# Editing a minibinder against a DUF3037 protein

Target, a DUF3037 domain-containing protein from Actinomycetes: MSHVFEYALLRAVPRQDRGEFMNVGVLLYCSAVDFLRCKTHVDEDRLRALDPRIDLELLHDSLKLWCGACDGSTEAQVRETSLGQRFRWLTAPRSTLLQTSPTHTGRTTSPERDLDRLWRTLVLPPE

Starting binder, 64 residues: QHHKFSPAERKAQLEIEKGRIKEAYEELQKLNAEKGYSDEDTADDRKIYAALNAEYDRLIAALQ

Backbone model:
């Protein structure tokens, strides 16, 4: 049985004024099966080539916070919230180092498999 | 070759990020109020913001 899912890319944006970015992860939400997960990959050499002054430690911290919110591991009160509200909160527009793409929709029979596919094709370096 | 940020520089960057998250949340609160959302409708947004704000405070505190 297929279900609607939503996803967004996680983007590292070293300078807000330039707006240049690189994909560093994927968030995927599928309400029908209570699925909210993220998958990340940080290619530090490519990011340093984009901006030699990038704060990679801040980027890694931010990714931990965003991914931790998905499963509520950061705070007990986050575990009380709906997954849909977490996804919308995590994908809201911000001027932070870690940002997200617009949300996209699709249909899935396996959100885990589609999360891995999107991560492999859109986040990992091309072969 | 790679720039390493001092604890003071790291704290400054974390404070900037925390501030930008707060600004975005305040805009969300304004939009929710304009749409007439109730306290119950916005409770999850408040919980998520409070949790992430606290995480930034912990990261800043760890820098002494």
């Amino acid at each position: 049985m297929s279900h609607v899912f939503e996803y967004a890319l996680l983007r590292a944006v070293p300078r807000q004024d330039r707006g240049e970015f690189m994909n560093v992860g994927v968030l995927l939400y599928c309400s029908a099966v209570d699925f909210l997960r993220c998958k990340t990959h940080v290619d530090e050499d490519r990011l340093r080539a984009l901006d030699p002054r990038i704060d990679l430690e801040l980027l890694h911290d931010s990714l931990k916070l965003w991914c931790g919110a998905c499963d509520g591991s950061t705070e007990a009160q986050v575990r009380e919230t709906s997954l849909g509200q977490r996804f919308r909160w995590l994908t809201a527009p911000r001027s932070t180092l870690l940002q997200t793409s617009p949300t996209h929709t699709g249909r899935t029979t396996s959100p885990e498999r589609d999360l891995d596919r999107l991560w492999r094709t859109l986040v990992l370096p091309p072969e | 070759q790679h720039h390493k940020f001092s604890p003071a520089e790291r704290k400054a960057q974390l404070e900037i990020e925390k501030g930008r998250i707060k600004e975005a949340y305040e805009e969300l609160q304004k939009l929710n109020a304009e749409k007439g959302y109730s306290d119950e409708d916005t409770a999850d947004d408040r919980k998520i913001y409070a949790a992430l704000n606290a995480e930034y405070d912990r990261l800043i505190a760890a820098l002494q």

The site combined a hydrophobic surface (target L58, L65, W66 and W89) with the neighbouring R94–L97 loop and a largely charged rim. The binder's N-terminal loop lay against target R48, R53 and D55. Its first helix ran from target E57 and L58 to the R94–L97 loop, and its second crossed target T81, W89 and L65.

Every structure here was modelled, and every binding outcome was a prediction from those models, not a measurement. Each trial edited the template, meaning the best design up to that point, and was compared with it.

## Helix 1 and the target's R94–L97 loop

Trial 1 introduced R20M/D41N/Y56Q, which greatly decreased predicted affinity. In the template, binder R20 hydrogen-bonded to the backbone of target S95 and rested against S95 and T96. Binder Y56 lay on target L65, and binder D41 grazed target Q85. Methionine cannot supply arginine's hydrogen bond, and glutamine offers less nonpolar surface than tyrosine. Either could have mattered, but the variant could not be placed reliably, so its contacts were unknown.

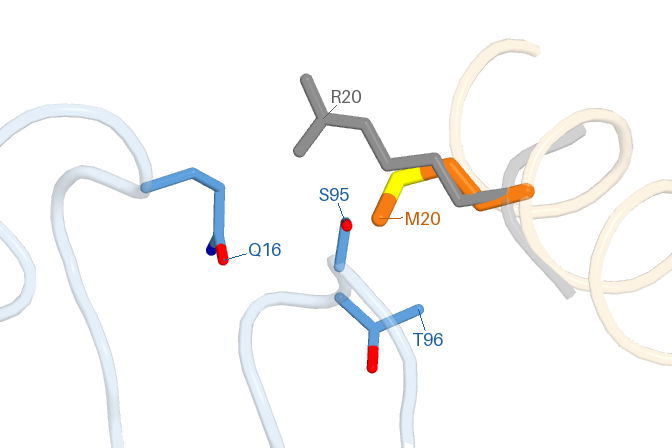
R20M near target Q16, S95 and T96, with the variant laid onto the template's pose (old side chain gray, new one orange, target residues blue). These views use one predicted model apiece and draw its polar contacts as dashes; the text follows the consensus of the predictions, so the two can differ.

With E17M installed in trial 2, the design was predicted to be a far inferior binder. Binder E17 had sat against target L58, T96 and L97 and hydrogen-bonded to the L97 backbone. No dependable complex emerged with methionine, which has similar reach but no carboxylate, suggesting that the polar tip mattered.

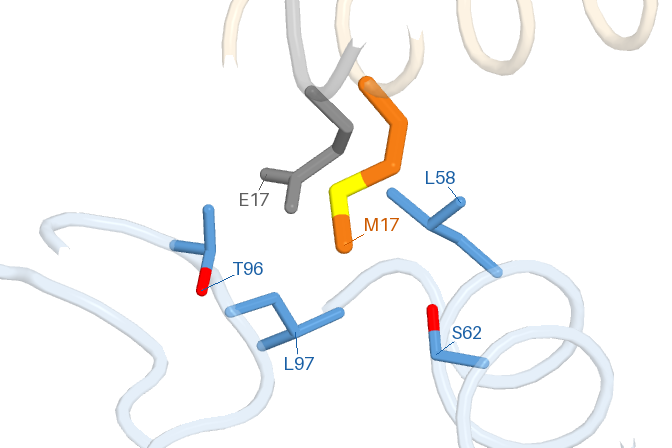
E17M beside target L58, S62, T96 and L97.

Trial 3, E17V, sent predicted affinity sharply down. Again the binding geometry was uncertain. Valine is short, less suited to helices and unable to hydrogen-bond through its side chain, so it probably could not replace glutamate's hold on the target loop.

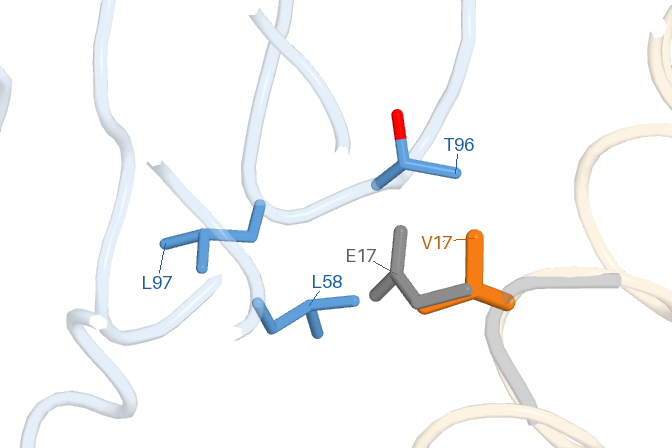
E17V beside target L58, T96 and L97.

The consequence of L14F/R20E/D41S in trial 4 was greatly weakened binding in the model. Binder F14 pressed on target L58, which leucine had only brushed. Binder E20 kept arginine's contacts with target S95 and T96, and binder S41 gained a hydrogen bond to target Q85. Although new packing also appeared elsewhere, the binder lost the R10 salt bridge to target D61, the E17 bond to target L97 and the L52 contact with target W66. Those losses may have outweighed the gains, but no single edit could be blamed.

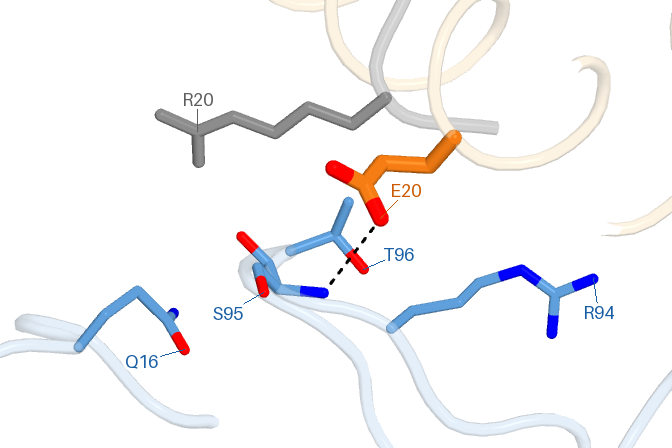
R20E with target Q16, R94, S95 and T96.

## Helix 2 along target L65 and E75

Edited by H3Y/D41V/E55A in trial 5, the binder was expected to bind more strongly. Binder E55 had placed its negative charge near target E75. Alanine removed that charge and kept the contact with target L65, though not with T74. Binder Y3 had no steady partner where histidine had met target R53, and binder V41 only skimmed target Q85 and R88. The backbone of binder D45 gained a hydrogen bond to target W89. Relief of repulsion was a plausible cause, although E55A was not tested alone. All three edits entered the template.

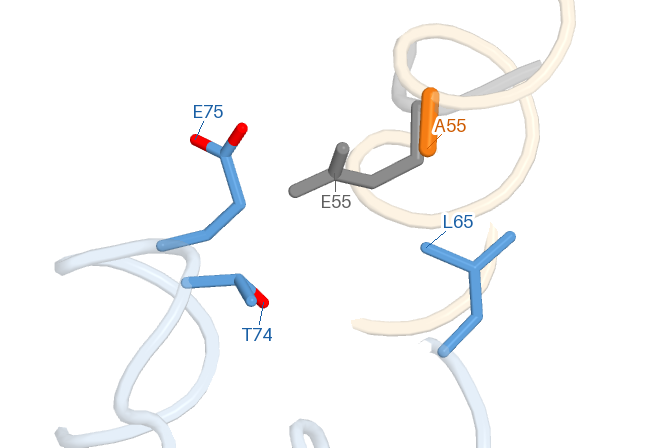
E55A beside target L65, T74 and E75.

In trial 6, A51G/L52A/A55L weakened predicted binding. Binder L52 had nestled against target W66 and W89, whereas alanine scarcely reached L65 and W89. Binder G51 loosened the contact with target E75, and the bond from binder D45 to target W89 disappeared. Binder L55 covered target E75 as well as L65, apparently too little to offset the lost packing or glycine's tendency to destabilize helices.

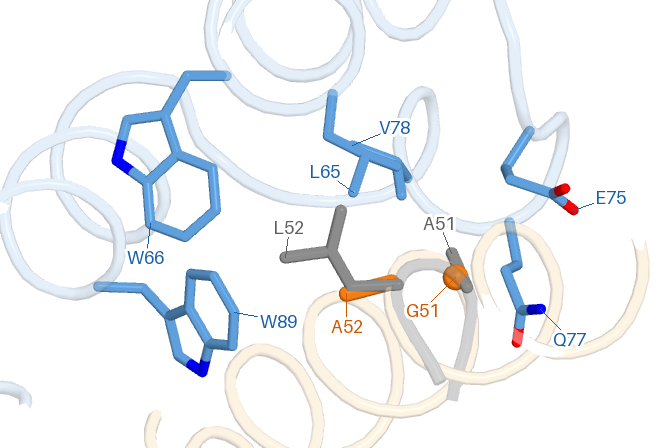
L52A and A51G among target L65, W66, E75, Q77, V78 and W89.

Introducing L59M in trial 7 left predicted affinity about unchanged. Methionine lay against target D61 just as leucine had, consistent with an exchange of similarly sized nonpolar side chains. Added contacts from binder I21 to target T96 and binder A51 to target Q77 brought no clear benefit, and the template kept L59.

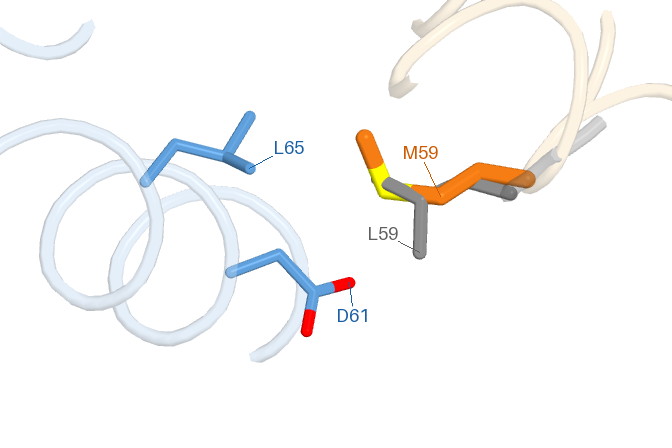
L59M near target D61 and L65.

## The target's tryptophans and the rim of the site

With I21S in place, trial 8 gave a much poorer predicted binder. Binder I21 had made only light contact with target W66, W89 and T96, and serine retained just a touch on T96. Binder L28 picked up target R88, but binder Y56 lost a hydrogen bond to target S62. Isoleucine probably filled hydrophobic space that a small polar residue could not.

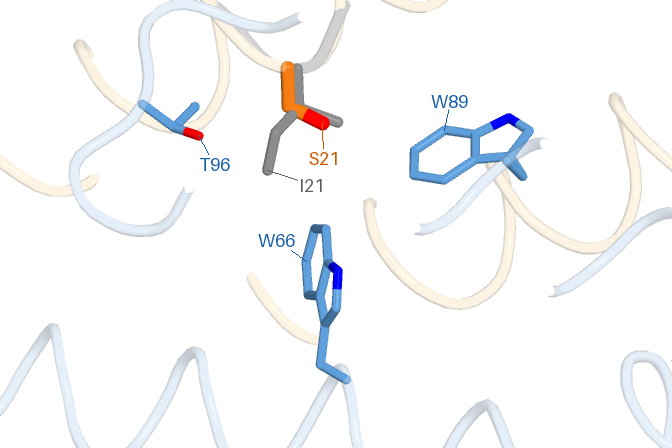
I21S with target W66, W89 and T96.

For trial 9, Y3W, computed affinity was far down. In the binder's N-terminal loop, tryptophan leaned on target R53, where tyrosine had made no lasting contact. Aromatic rings often pair well with arginine, so the contacts did not explain the result.

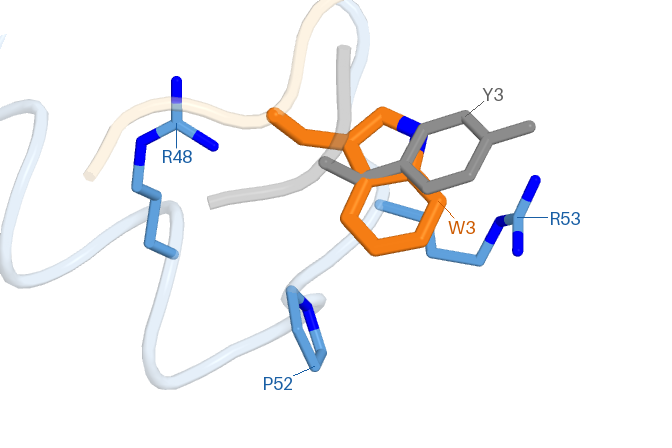
Y3W near target R48, P52 and R53.

The predicted consequence of A24W in trial 10 was much weaker binding. The small A24 in binder helix 1 had fitted against target R94, while tryptophan lay on target W89 and A92. Helix 1 gained further packing, but helix 2 lost the hydrogen bonds from D45 and Y56 to target W89 and S62, plus the L52 contact with target W66. The large ring may have shifted how both helices sat.

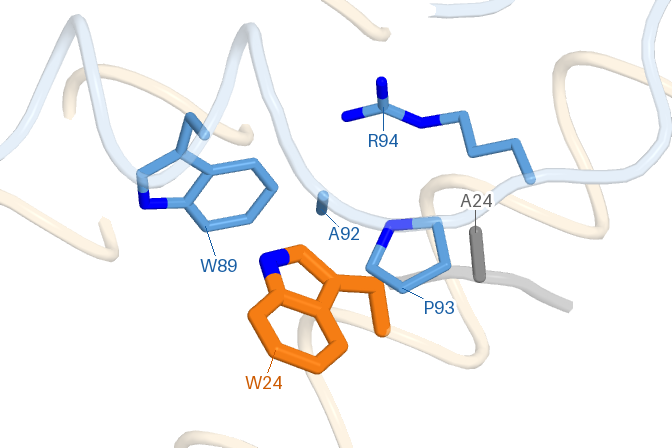
A24W with target W89, A92, P93 and R94.

Edited by F5K/Y37F/L59F in trial 11, the binder was expected to bind about as strongly as before. Binder loop positions 5 and 37 kept their respective contacts with target D55 and R88. Binder F59 reached target L65 in addition to D61. These positions seemed tolerant, although opposing effects could have cancelled. None of the edits was kept.

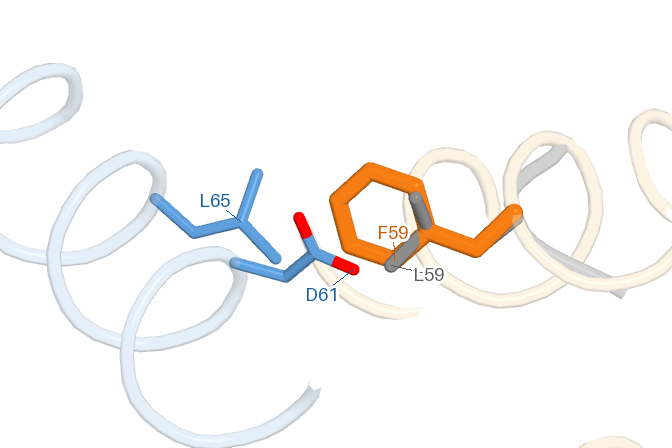
L59F beside target D61 and L65.

## Around target R48, D55 and L58

In trial 12, Q13N greatly strengthened predicted binding. Q13, in binder helix 1, had hardly met target D55, whereas asparagine settled against it and formed a hydrogen bond. Elsewhere, binder L14 gained packing on target L58, binder I21 on target W66, and binder E17 added a hydrogen bond to the target L98 backbone. Being one methylene shorter, asparagine may have placed its amide where the whole helix could sit more snugly. Q13N joined the template.

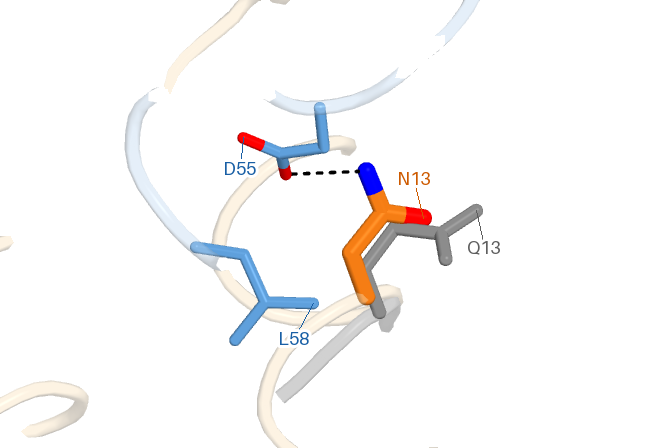
Q13N beside target D55 and L58.

Introducing H2Y/A24G/A50T in trial 13 left computed affinity roughly where it was. Binder Y2 stayed against target R48 without histidine's hydrogen bond, binder G24 let go of target R94, and binder T50, like alanine, only grazed target Q77. Target Q85 gained packing from binder V41 but lost a hydrogen bond from binder D45. The lost contacts seemed minor or compensated, and the template stayed as it was.

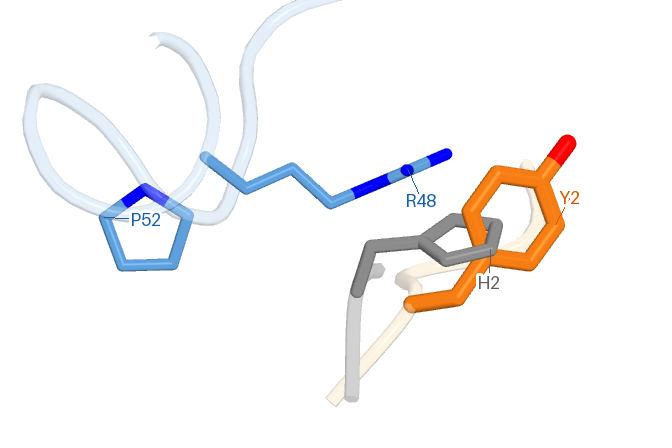
H2Y near target R48 and P52.

With E17Y/D44Y/I48L installed in trial 14, the design was modelled as a far inferior binder. Binder Y17 kept glutamate's packing and its bond to the target L98 backbone, but not the bond to L97. Binder Y44 lost aspartate's bond to the target S82 backbone, while binder L48 retained isoleucine's partners and added target V78. Binder F5, N13 and L14 also lost packing on target I54, D55 and L58. The missing backbone bonds offered a likely explanation, consistent with the earlier E17 edits, though the three effects could not be separated.

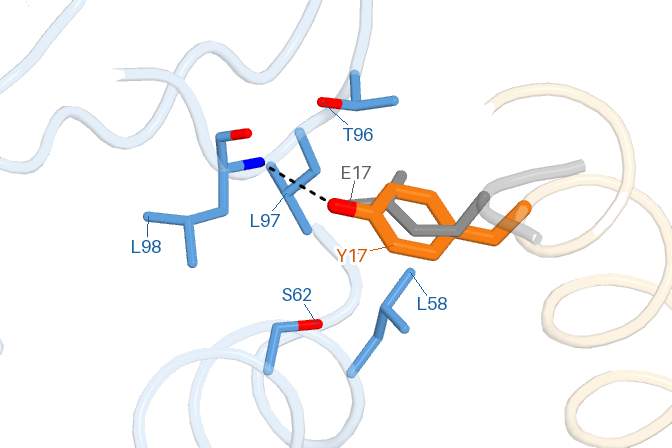
E17Y with target L58, S62, T96, L97 and L98.

Trial 15, L14V/N32Q/R58K, brought predicted affinity steeply down. Binder K58 preserved arginine's salt bridge to target E75, and binder Q32 brushed target R88 from a position that had lacked a steady partner. The shorter binder V14 hardly reached target L58, on which leucine had rested. Also gone were the packing of binder N13 and I21 on target D55 and W66, and the binder E17 bond to target L98. This suggested a loosened helix 1, without isolating L14V as the cause.

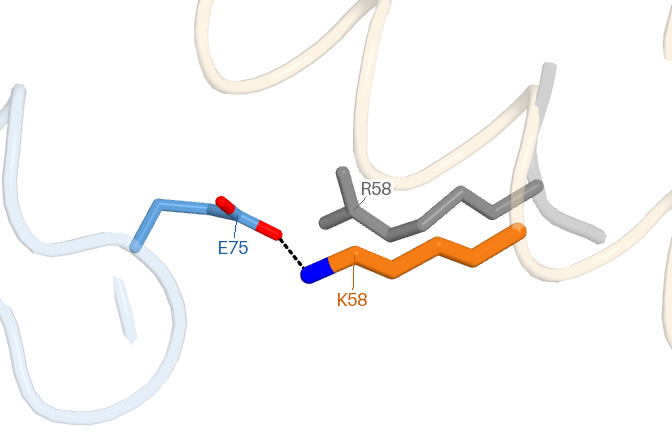
R58K beside target E75.

## Contacts at target P52, S62 and Q77

The consequence of Y3H/A51G/Y56F in trial 16 was weakened predicted binding. In this template, binder Y3 made a backbone-to-backbone hydrogen bond with target P52 and lay on R53, whereas histidine merely skimmed P52. Binder G51 gave up close contact with target E75 and Q77. Binder F56 still covered target L65 but lacked the hydroxyl that had bonded to target S62. Binder I21 and D44 gained contacts, while the backbone bond from binder D45 to target W89 vanished, as in the other variant carrying A51G. Any of the three edits could have contributed.

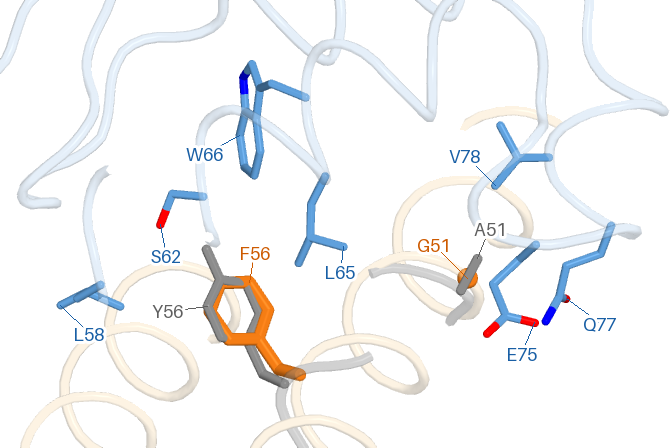
Y56F and A51G among target L58, S62, L65, W66, E75, Q77 and V78.

## The whole interface

The best design came from trial 12 and carried H3Y/Q13N/D41V/E55A. It was predicted to bind far better than the start, with a confidently modelled interface.

Final binder: QHYKFSPAERKANLEIEKGRIKEAYEELQKLNAEKGYSDEVTADDRKIYAALNAAYDRLIAALQ

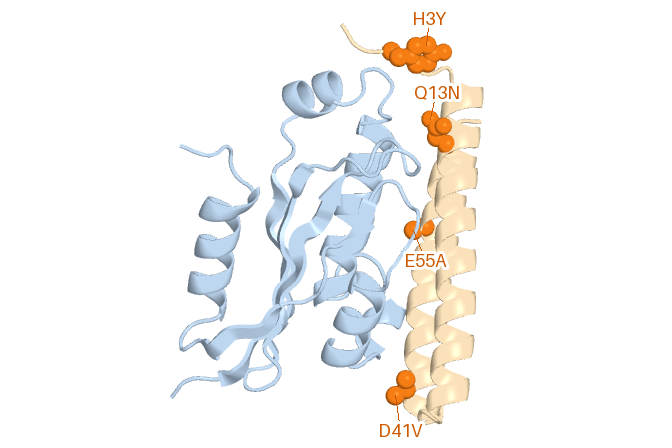
The final complex, with the target pale blue, the binder pale orange and the side chains changed by H3Y/Q13N/D41V/E55A as orange spheres.

On binder helix 1, the predictions favored well-placed polar groups: the short amide of N13 against target D55, and the carboxylate of E17 against the backbone of target L97 and L98. They also favored hydrophobic bulk at binder position 21, near target W66, and a small residue at position 24. Support for binder L14 and R20 came only from combined edits.

On helix 2, also judging from combined edits, the favored design set nonpolar I48 and L52 against target W89, and D44 and Y56 as hydrogen-bond partners for target S82 and S62. It had alanine rather than glycine at binder position 51, and a small neutral residue at 55, near target E75. Binder position 59 accepted other large nonpolar side chains.

The predictions argued against replacing the acid at binder position 17, making 21 small and polar, or putting tryptophan at 3 or 24. Extra packing alone was a poor guide, since several variants gained it while losing hydrogen bonds and were predicted to bind far more weakly.